# Antibody mutations against a DUF6888 protein

The target is a DUF6888 domain-containing protein from Cyanophyceae.

Target (residues unprefixed): MTNSEEQGANYSYEKYTAQLLTCFSLTYWATKMYLPVNVVRVDERTGQVFFLAGEETAILINRNGLWRLL

Starting Fv (heavy chain H:, light chain L:, each numbered sequentially): VH: QVQLVQSGAEVKKPGASVKVSCKAFGYTFTDSEIHWVRQAPGQGLEWVGWINPNSGRTNYAQKFQGRVTMTRDTSISTAYMELSRLRSDDTAVYYCARIDNNNPEEEIWGQGTMVTVSS VL: DIQMTQSPSSVSASVGDRVTIACRASESMFNSLNWYQQRPGKAPQLLIYAASNLLSGVPSRFSGSGSGTDFTLTINSLQPEDFATYYCQQHGILGLTFGGGTKLEIK

The two are predicted to dock like this:
């Protein structure tokens, strides 16, 4: 385990707070719309989160929790 | 440098159609949604719909479903909004806007296109 | 559909005044609230995104606050260039919704 991995683990929760809030809100929205949450995936290289509800609602969530439809 | 340039003003009769163009300069056209927003004289802003320029996927405000079509031509970095069966209350300035919720600092608006519908 | 109710519809104020504009959303969904300024004859311009973040170049006399369904835009010490119409806007997952606007007029 490298120093960067240990430091990353200590930071992970706080760094992701805005993204977690966005993911929660998207999940809440998706279940209200009777859509399955099919994908939630972190790109570790960029820190962005890919969120897919149903087949067509694909959303990219930036590190600061801002999001964009794809 | 970065801008959206819209087609010129249009005068139409009721029942006709209008197609407004919006050409992007200075950025990668497929990177951001293009939204269309209209404003009747003396009135507020009204969202018409959006297009994803990469996929061509659209979503329209319910008020315009069945009358509006949004398309794009990625080879010339241009988005289009066509509104059919025009009525006098469609008289408005129609704006296109680059809106990327992830990148609000990059938001830009076209200059607006006046569409006048009169008998 | 999210509905945005903006108040007041107009306000008269003097240079140097403090003005507060309110915006209420019909639902407290995930959606970010933005504020726009529109000067006569011009396209709208984004001022504030995600309730409280000023866009680069926006004077610090502008501030946004609120969460859930209730949001405010505050302009401290009005300047002559601030007399414009202001819109709140919610960026929903499927589209945008604008408030009805607040016209800020010089007294």
């Amino acid at each position: 385990m490298t120093n960067s991995e240990e430091q990353g683990a200590n930071y992970s929760y706080e760094k992701y707070t805005a993204q977690l809030l966005t993911c929660f809100s998207l999940t809440y929205w998706a279940t209200k719309m009777y859509l399955p949450v099919n994908v939630v995936r972190v790109d570790e290289r960029t820190g962005q989160v890919f969120f897919l509800a149903g087949e067509e609602t694909a959303i990219l969530i930036n590190r600061n929790g801002l999001w964009r439809l794809l | 440098q970065v801008q959206l340039v819209q087609s010129g003003a249009e005068v139409k009769k009721p029942g006709a159609s209008v197609k407004v163009s919006c050409k992007a300069f200075g950025y990668t056209f497929t990177d951001s949604e293009i939204h269309w927003v209209r404003q009747a004289p003396g009135q507020g802003l009204e969202w018409v719909g959006w297009i994803n320029p990469n996929s061509g996927r659209t979503n329209y405000a319910q008020k315009f479903q069945g009358r509006v079509t949004m398309t794009r031509d990625t080879s010339i970095s241009t988005a289009y909004m066509e509104l059919s069966r025009l009525r006098s209350d469609d008289t408005a300035v129609y704006y296109c806007a680059r809106i990327d919720n992830n990148n609000p600092e990059e938001e830009i608006w076209g200059q607006g296109t006046m569409v006048t519908v009169s008998s | 559909d999210i509905q945005m109710t903006q108040s007041p519809s107009s306000v008269s104020a003097s240079v140097g005044d403090r003005v507060t504009i309110a915006c209420r959303a019909s639902e407290s969904m995930f959606n970010s609230l933005n504020w726009y300024q529109q000067r006569p004859g011009k396209a709208p311009q984004l001022l504030i995104y995600a309730a409280s973040n000023l866009l680069s170049g926006v004077p610090s006399r502008f501030s946004g606050s609120g969460s859930g369904t209730d949001f405010t835009l505050t302009i401290n010490s009005l300047q002559p260039e601030d007399f414009a119409t202001y819109y709140c806007q919610q960026h929903g997952i499927l589209g945008l919704t604008f408030g009805g606007g607040t016209k800020l007029e010089i007294k």

All structures and binding outcomes here are computer predictions, not measurements.

## Round 1

Problem: In CDR-H3, H:N101 rests against W67 and hydrogen-bonds to its backbone. In CDR-L3, L:H91 grazes W67. Is binding lost with H:N101V + L:H91F?

Solution: Yes, predicted binding declines, so the start remains the working design. No reliable pose emerges, and neither mutation can be singled out.

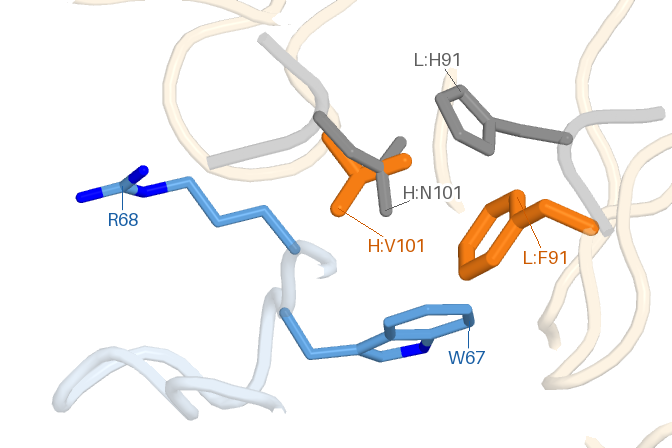
H:N101V + L:H91F near W67 and R68, with old side chains gray, new ones orange and target residues blue. These views use one predicted model apiece and draw its polar contacts as dashes; some don't hold up in repeat predictions, and the text doesn't count them.

## Round 2

Problem: In CDR-L1, L:F30 lies against the helical residue S25. Does L:F30V outperform the working design?

Solution: It does in the prediction, and is carried forward. Valine contacts T22 and S25, its backbone bonds to W67, and neighboring L:M29 and L:N31 gain contacts, although CDR-H2 loses hydrogen bonds. The smaller side chain probably lets the loop settle closer.

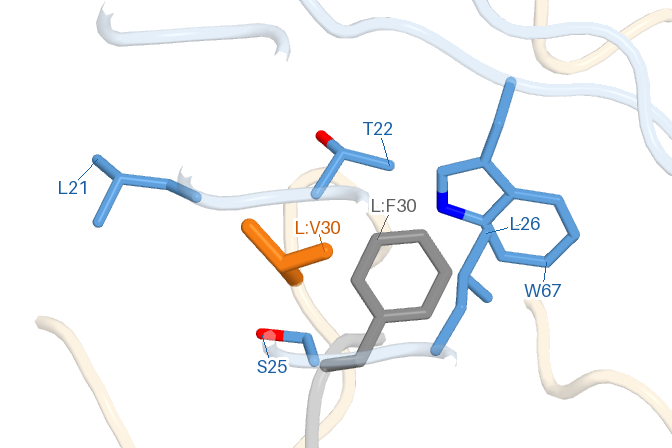
L:F30V with L21, T22, S25, L26 and W67.

## Round 3

Problem: H:R57 in CDR-H2 bonds to the L70 backbone, and L:E27 in CDR-L1 forms a salt bridge with K32. What does H:R57S + L:E27V do to binding?

Solution: It greatly weakens predicted binding. The pose is uncertain, but valine cannot form a salt bridge, which may explain part of the loss.

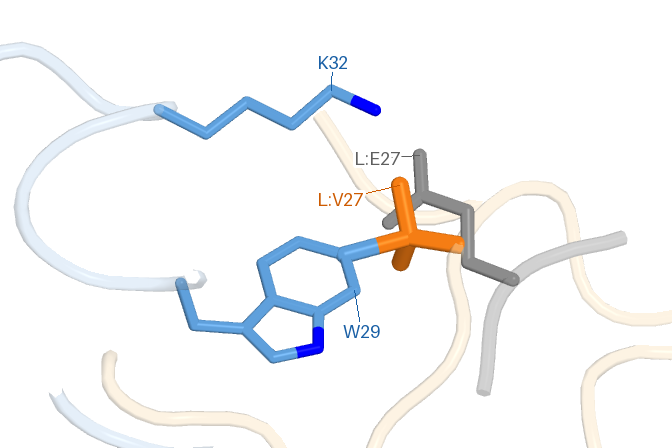
L:E27V with W29 and K32.

## Round 4

Problem: H:N101 bonds to the backbone of W67, in a target strand. Does H:N101Q leave binding unchanged?

Solution: Yes, predicted binding is about the same, and asparagine stays. Glutamine makes the same bond, suggesting that a longer amide also fits.

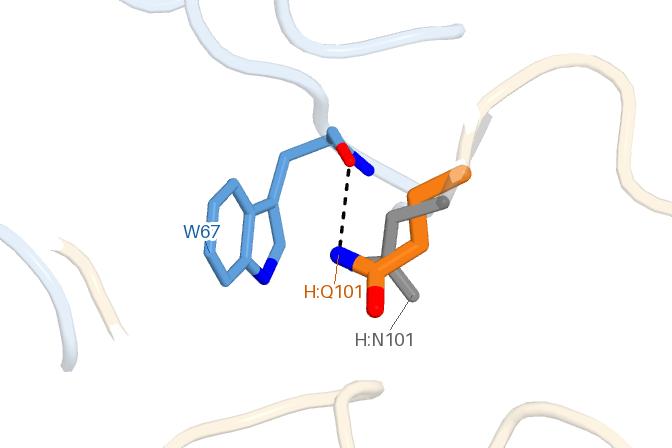
H:N101Q with W67.

## Round 5

Problem: H:E33 in CDR-H1 only brushes R68 and L69. What is the call on H:E33H: keep, cut, or indifferent?

Solution: Keep; predicted binding improves greatly. Histidine lies against L69 and bonds to its backbone, while L:I93 gains contact with L26 and I59. A ring with a hydrogen-bonding nitrogen plausibly suits this leucine better than a carboxylate does.

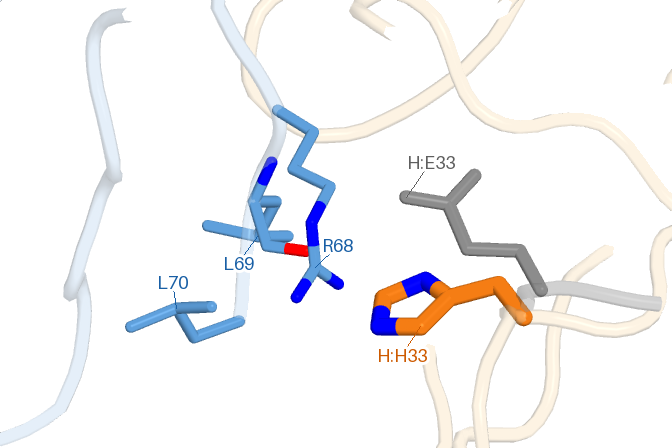
H:E33H with R68, L69 and L70.

## Round 6

Problem: The framework residue L:Y49 leans on L66. Is binding lost with L:Y49R?

Solution: Yes, predicted binding declines steeply. Arginine finds no lasting contact, and the bonds from H:H33 to L69 and H:N102 to N62 disappear. Hydrophobic L66 probably prefers an aromatic neighbor to a charged one.

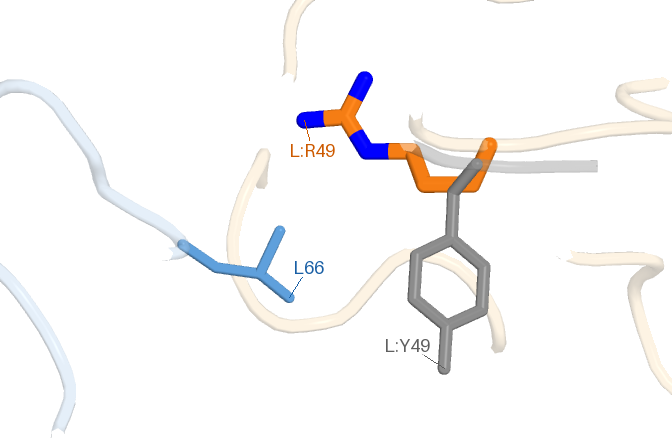
L:Y49R with L66.

## Round 7

Problem: H:N101 still bonds to the W67 backbone. Does H:N101V alone outperform the working design?

Solution: No, it is predicted to underperform by far. Valine touches L66, but its side chain cannot hydrogen-bond. H:D100 loses its salt bridge with R68 and H:N102 loses bonds to L60 and N62, suggesting a wider disturbance of CDR-H3.

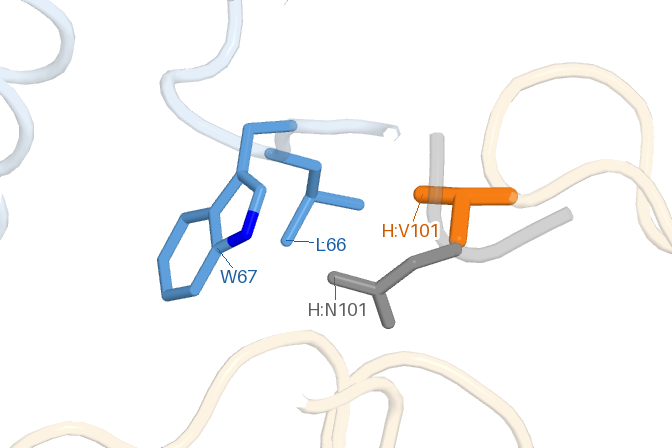
H:N101V with L66 and W67.

## Round 8

Problem: L:E27 pairs with the positive charge of K32. What does L:E27I do to binding?

Solution: It weakens predicted binding. Isoleucine merely grazes W29, and L:I93 and L:L94 lose packing against the helix. A hydrophobic side chain seems a poor replacement for an acid beside lysine.

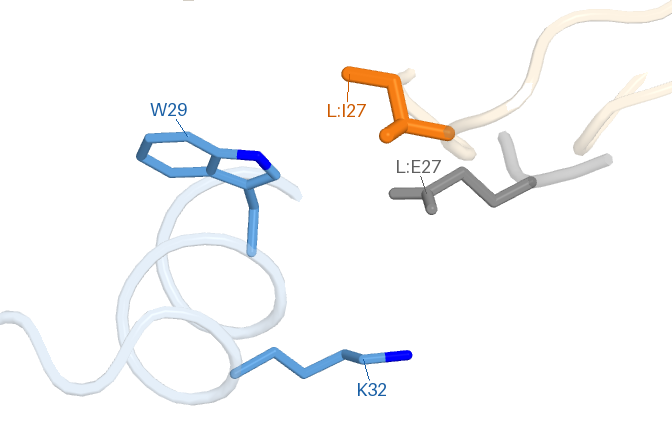
L:E27I with W29 and K32.

## Round 9

Problem: H:R57 now only skims E56, while L:N31 in CDR-L1 bonds to the G65 backbone and touches L66. Does H:R57N + L:N31L leave binding unchanged?

Solution: Yes, computed binding is essentially level, and neither mutation is adopted. H:N57 has no stable partner, and L:L31 meets S25 and W67. New packing may offset the lost polar contact.

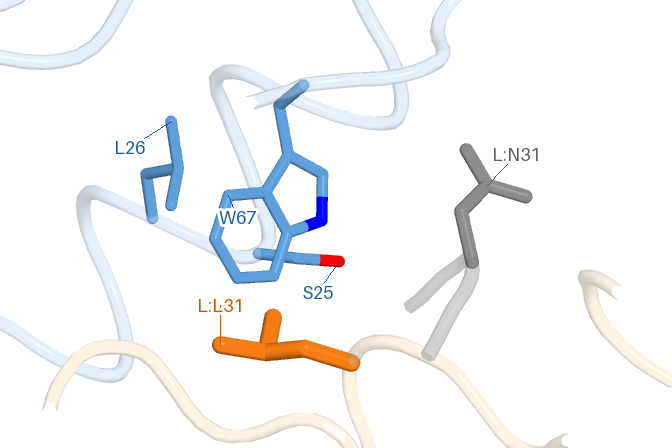
L:N31L with S25, L26 and W67, the old binder overlaid on the new pose.

## Round 10

Problem: L:I93 in CDR-L3 nestles among L26, W29, I59 and W67. Keep, cut, or indifferent on L:I93T?

Solution: Indifferent; predicted binding is flat, and isoleucine stays. Threonine touches W29 and T57. The H:N101 bond to W67 and the L:E27 salt bridge both vanish, so the contacts do not explain this tolerance.

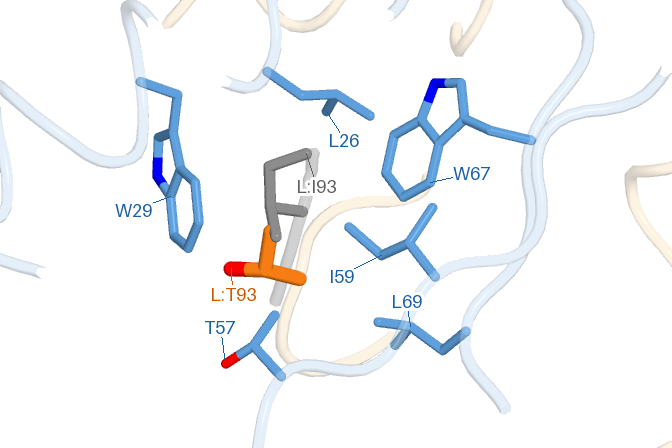
L:I93T with L26, W29, T57, I59, W67 and L69.

## Round 11

Problem: L:V30 sits against T22 and S25, with its backbone bonded to W67. Is binding lost with L:V30N?

Solution: Yes, modelled binding declines. Asparagine touches L21 and hydrogen-bonds to T22, while L:I93 loses I59. Compact nonpolar packing apparently suits this helix face better than a polar bond.

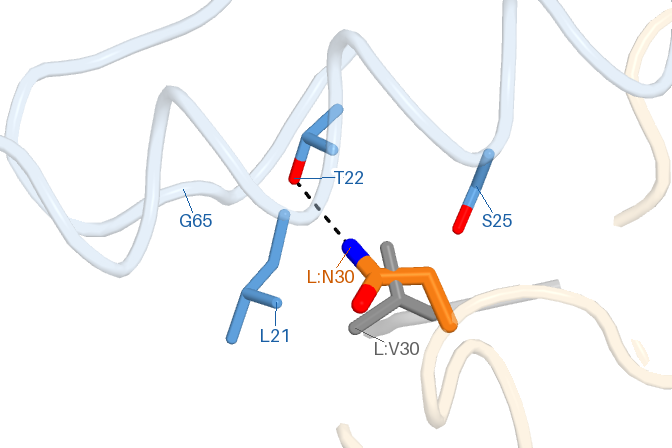
L:V30N with L21, T22, S25 and G65.

## Round 12

Problem: L:M29 in CDR-L1 contacts W29 and W67. Does L:M29L outperform the working design?

Solution: No, predicted performance is on par, and methionine stays. Leucine makes no persistent contact and H:N101 loses its W67 bond, so methionine's packing appears dispensable.

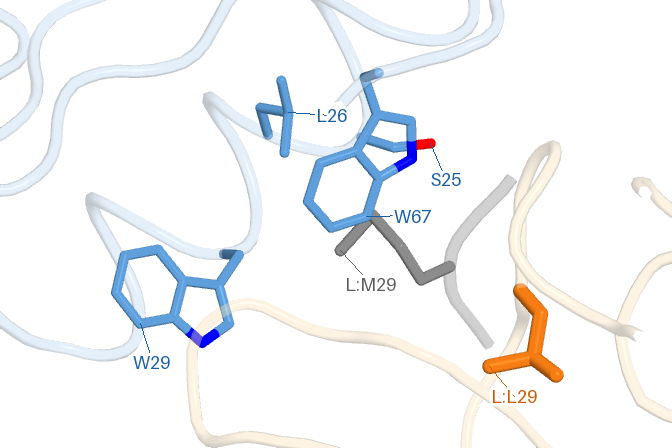
L:M29L with S25, L26, W29 and W67.

## Round 13

Problem: H:R57 skims E56. H:N102 in CDR-H3 hydrogen-bonds with L60, N62 and W67 and lies against N62, L66, W67 and R68. What does H:R57D + H:N102G do to binding?

Solution: It strengthens predicted binding, and both mutations join the working design. H:D57 has no regular contact, while H:G102 retains the backbone bonds to N62 and W67. H:N101 gains packing against W67, and H:H33 loses its L69 bond. Glycine may ease the loop's fit to the strand, but neither mutation can be credited alone.

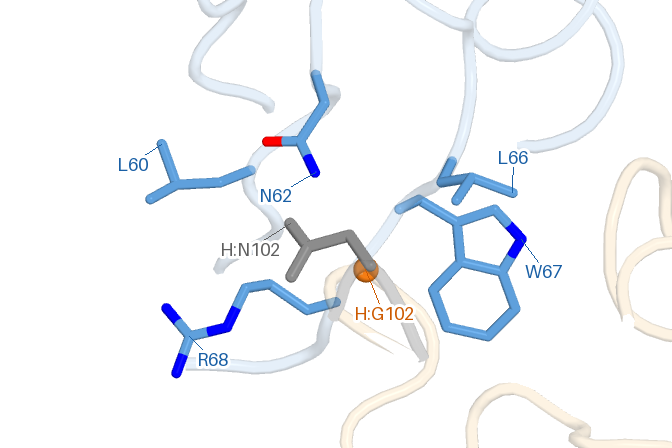
H:N102G with L60, N62, L66, W67 and R68.

## Round 14

Problem: H:P104 in CDR-H3 presses against L66. Does H:P104G leave binding unchanged?

Solution: No, predicted binding drops sharply, leaving no dependable pose. Proline probably supplies both a nonpolar surface for L66 and stiffness for the loop.

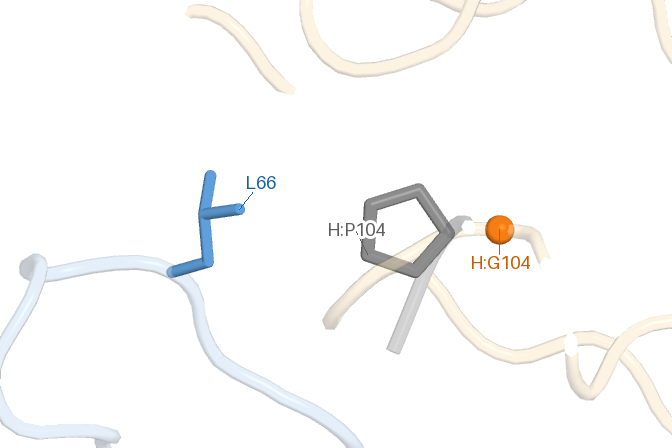
H:P104G with L66.

## Round 15

Problem: H:H33 now only brushes L69 and L70, while L:M29 contacts W29 and W67. Keep, cut, or indifferent on H:H33Y + L:M29I?

Solution: Cut; predicted binding worsens. Tyrosine meets L69 and L70 and bonds to the L70 backbone. Isoleucine has no lasting contact, however, and L:V30 and L:N31 lose their hold on T22. A disturbed CDR-L1 may be responsible.

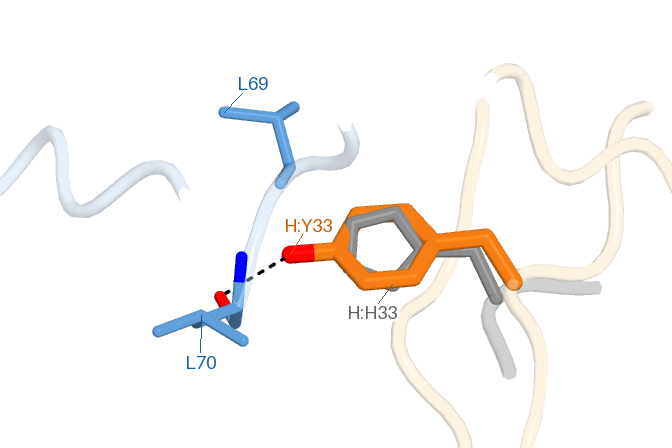
H:H33Y with L69 and L70.

## Round 16

Problem: H:H33 lightly touches L69 and L70, and L:G95 in CDR-L3 has no stable target contact. Is binding lost with H:H33Y + L:G95S?

Solution: No, predicted binding is preserved, though the pair is not adopted. Tyrosine repeats its contacts, and serine stays unengaged. This points toward L:M29I as the liability in round 15.

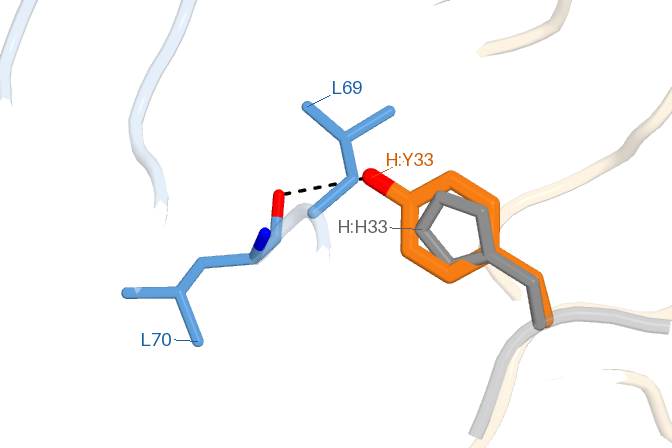
H:H33Y with L69 and L70.

## Round 17

Problem: H:N52 in CDR-H2 grazes L70, and L:M29 rests against W29 and W67. Does H:N52Y + L:M29V outperform the working design?

Solution: No, it is predicted to underperform. Tyrosine reaches L70, but valine holds no contact, and L:V30 loses its T22 packing and W67 bond. Valine and isoleucine both branch near the backbone, unlike the tolerated leucine, and may distort CDR-L1, although neither is tested alone.

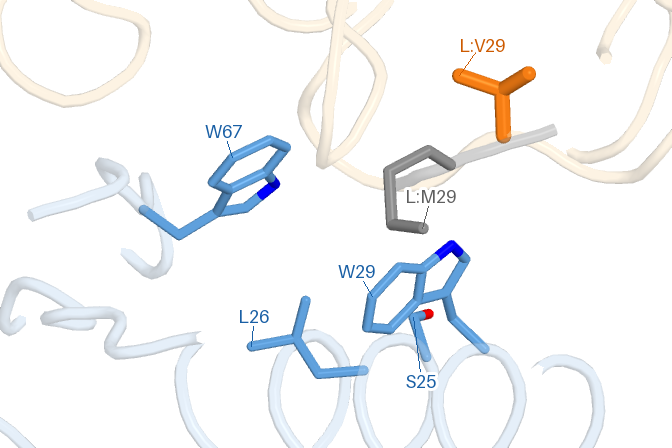
L:M29V with S25, L26, W29 and W67.

## Round 18

Problem: L:G95 has no consistent partner on the target. What does L:G95S alone do to binding?

Solution: Nothing notable; predicted binding holds steady, and glycine stays. L:L94 gains contact with L69, but serine itself stays clear of the target, probably explaining the tolerance.

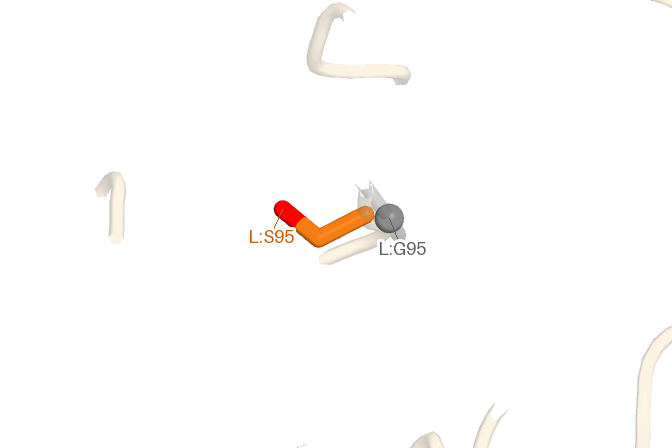
L:G95S, with no target residue close enough to draw.

## The resulting design

The best design carries H:E33H + H:R57D + H:N102G + L:F30V. It is predicted to bind far better than the start, with moderate confidence in the modelled interface.

Final sequence: VH: QVQLVQSGAEVKKPGASVKVSCKAFGYTFTDSHIHWVRQAPGQGLEWVGWINPNSGDTNYAQKFQGRVTMTRDTSISTAYMELSRLRSDDTAVYYCARIDNGNPEEEIWGQGTMVTVSS VL: DIQMTQSPSSVSASVGDRVTIACRASESMVNSLNWYQQRPGKAPQLLIYAASNLLSGVPSRFSGSGSGTDFTLTINSLQPEDFATYYCQQHGILGLTFGGGTKLEIK

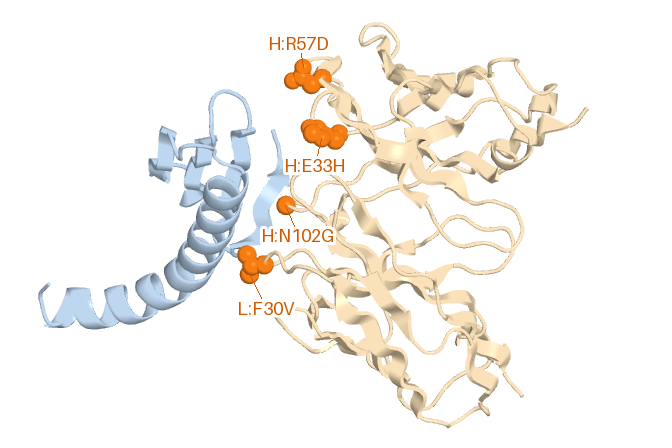
The final complex, with the target pale blue, the binder pale orange and side chains that differ from the start as orange spheres.

## What does this target want from a binder?

Along the L66–L69 strand, the predictions favor backbone hydrogen bonds flanked by nonpolar packing. That means an amide at H:101, with H:P104 and aromatic L:Y49 against L66. Histidine at H:33 beats glutamate near L69, and tyrosine appears comparable. H:G102 is favored together with H:D57. H:D100 pairs with R68 and H:W50 covers L69, though neither is varied.

On the helix, they favor compact, nonpolar valine at L:30 and an acid at L:27 facing K32. L:93 accepts isoleucine or threonine, and L:29 methionine or leucine.

They disfavor valine at H:101, glycine at H:104, arginine at L:49, phenylalanine or asparagine at L:30, hydrophobic replacements at L:27 and, tentatively, isoleucine or valine at L:29. Added contacts alone do not ensure better predicted binding; how neighboring loop residues sit seems to matter too.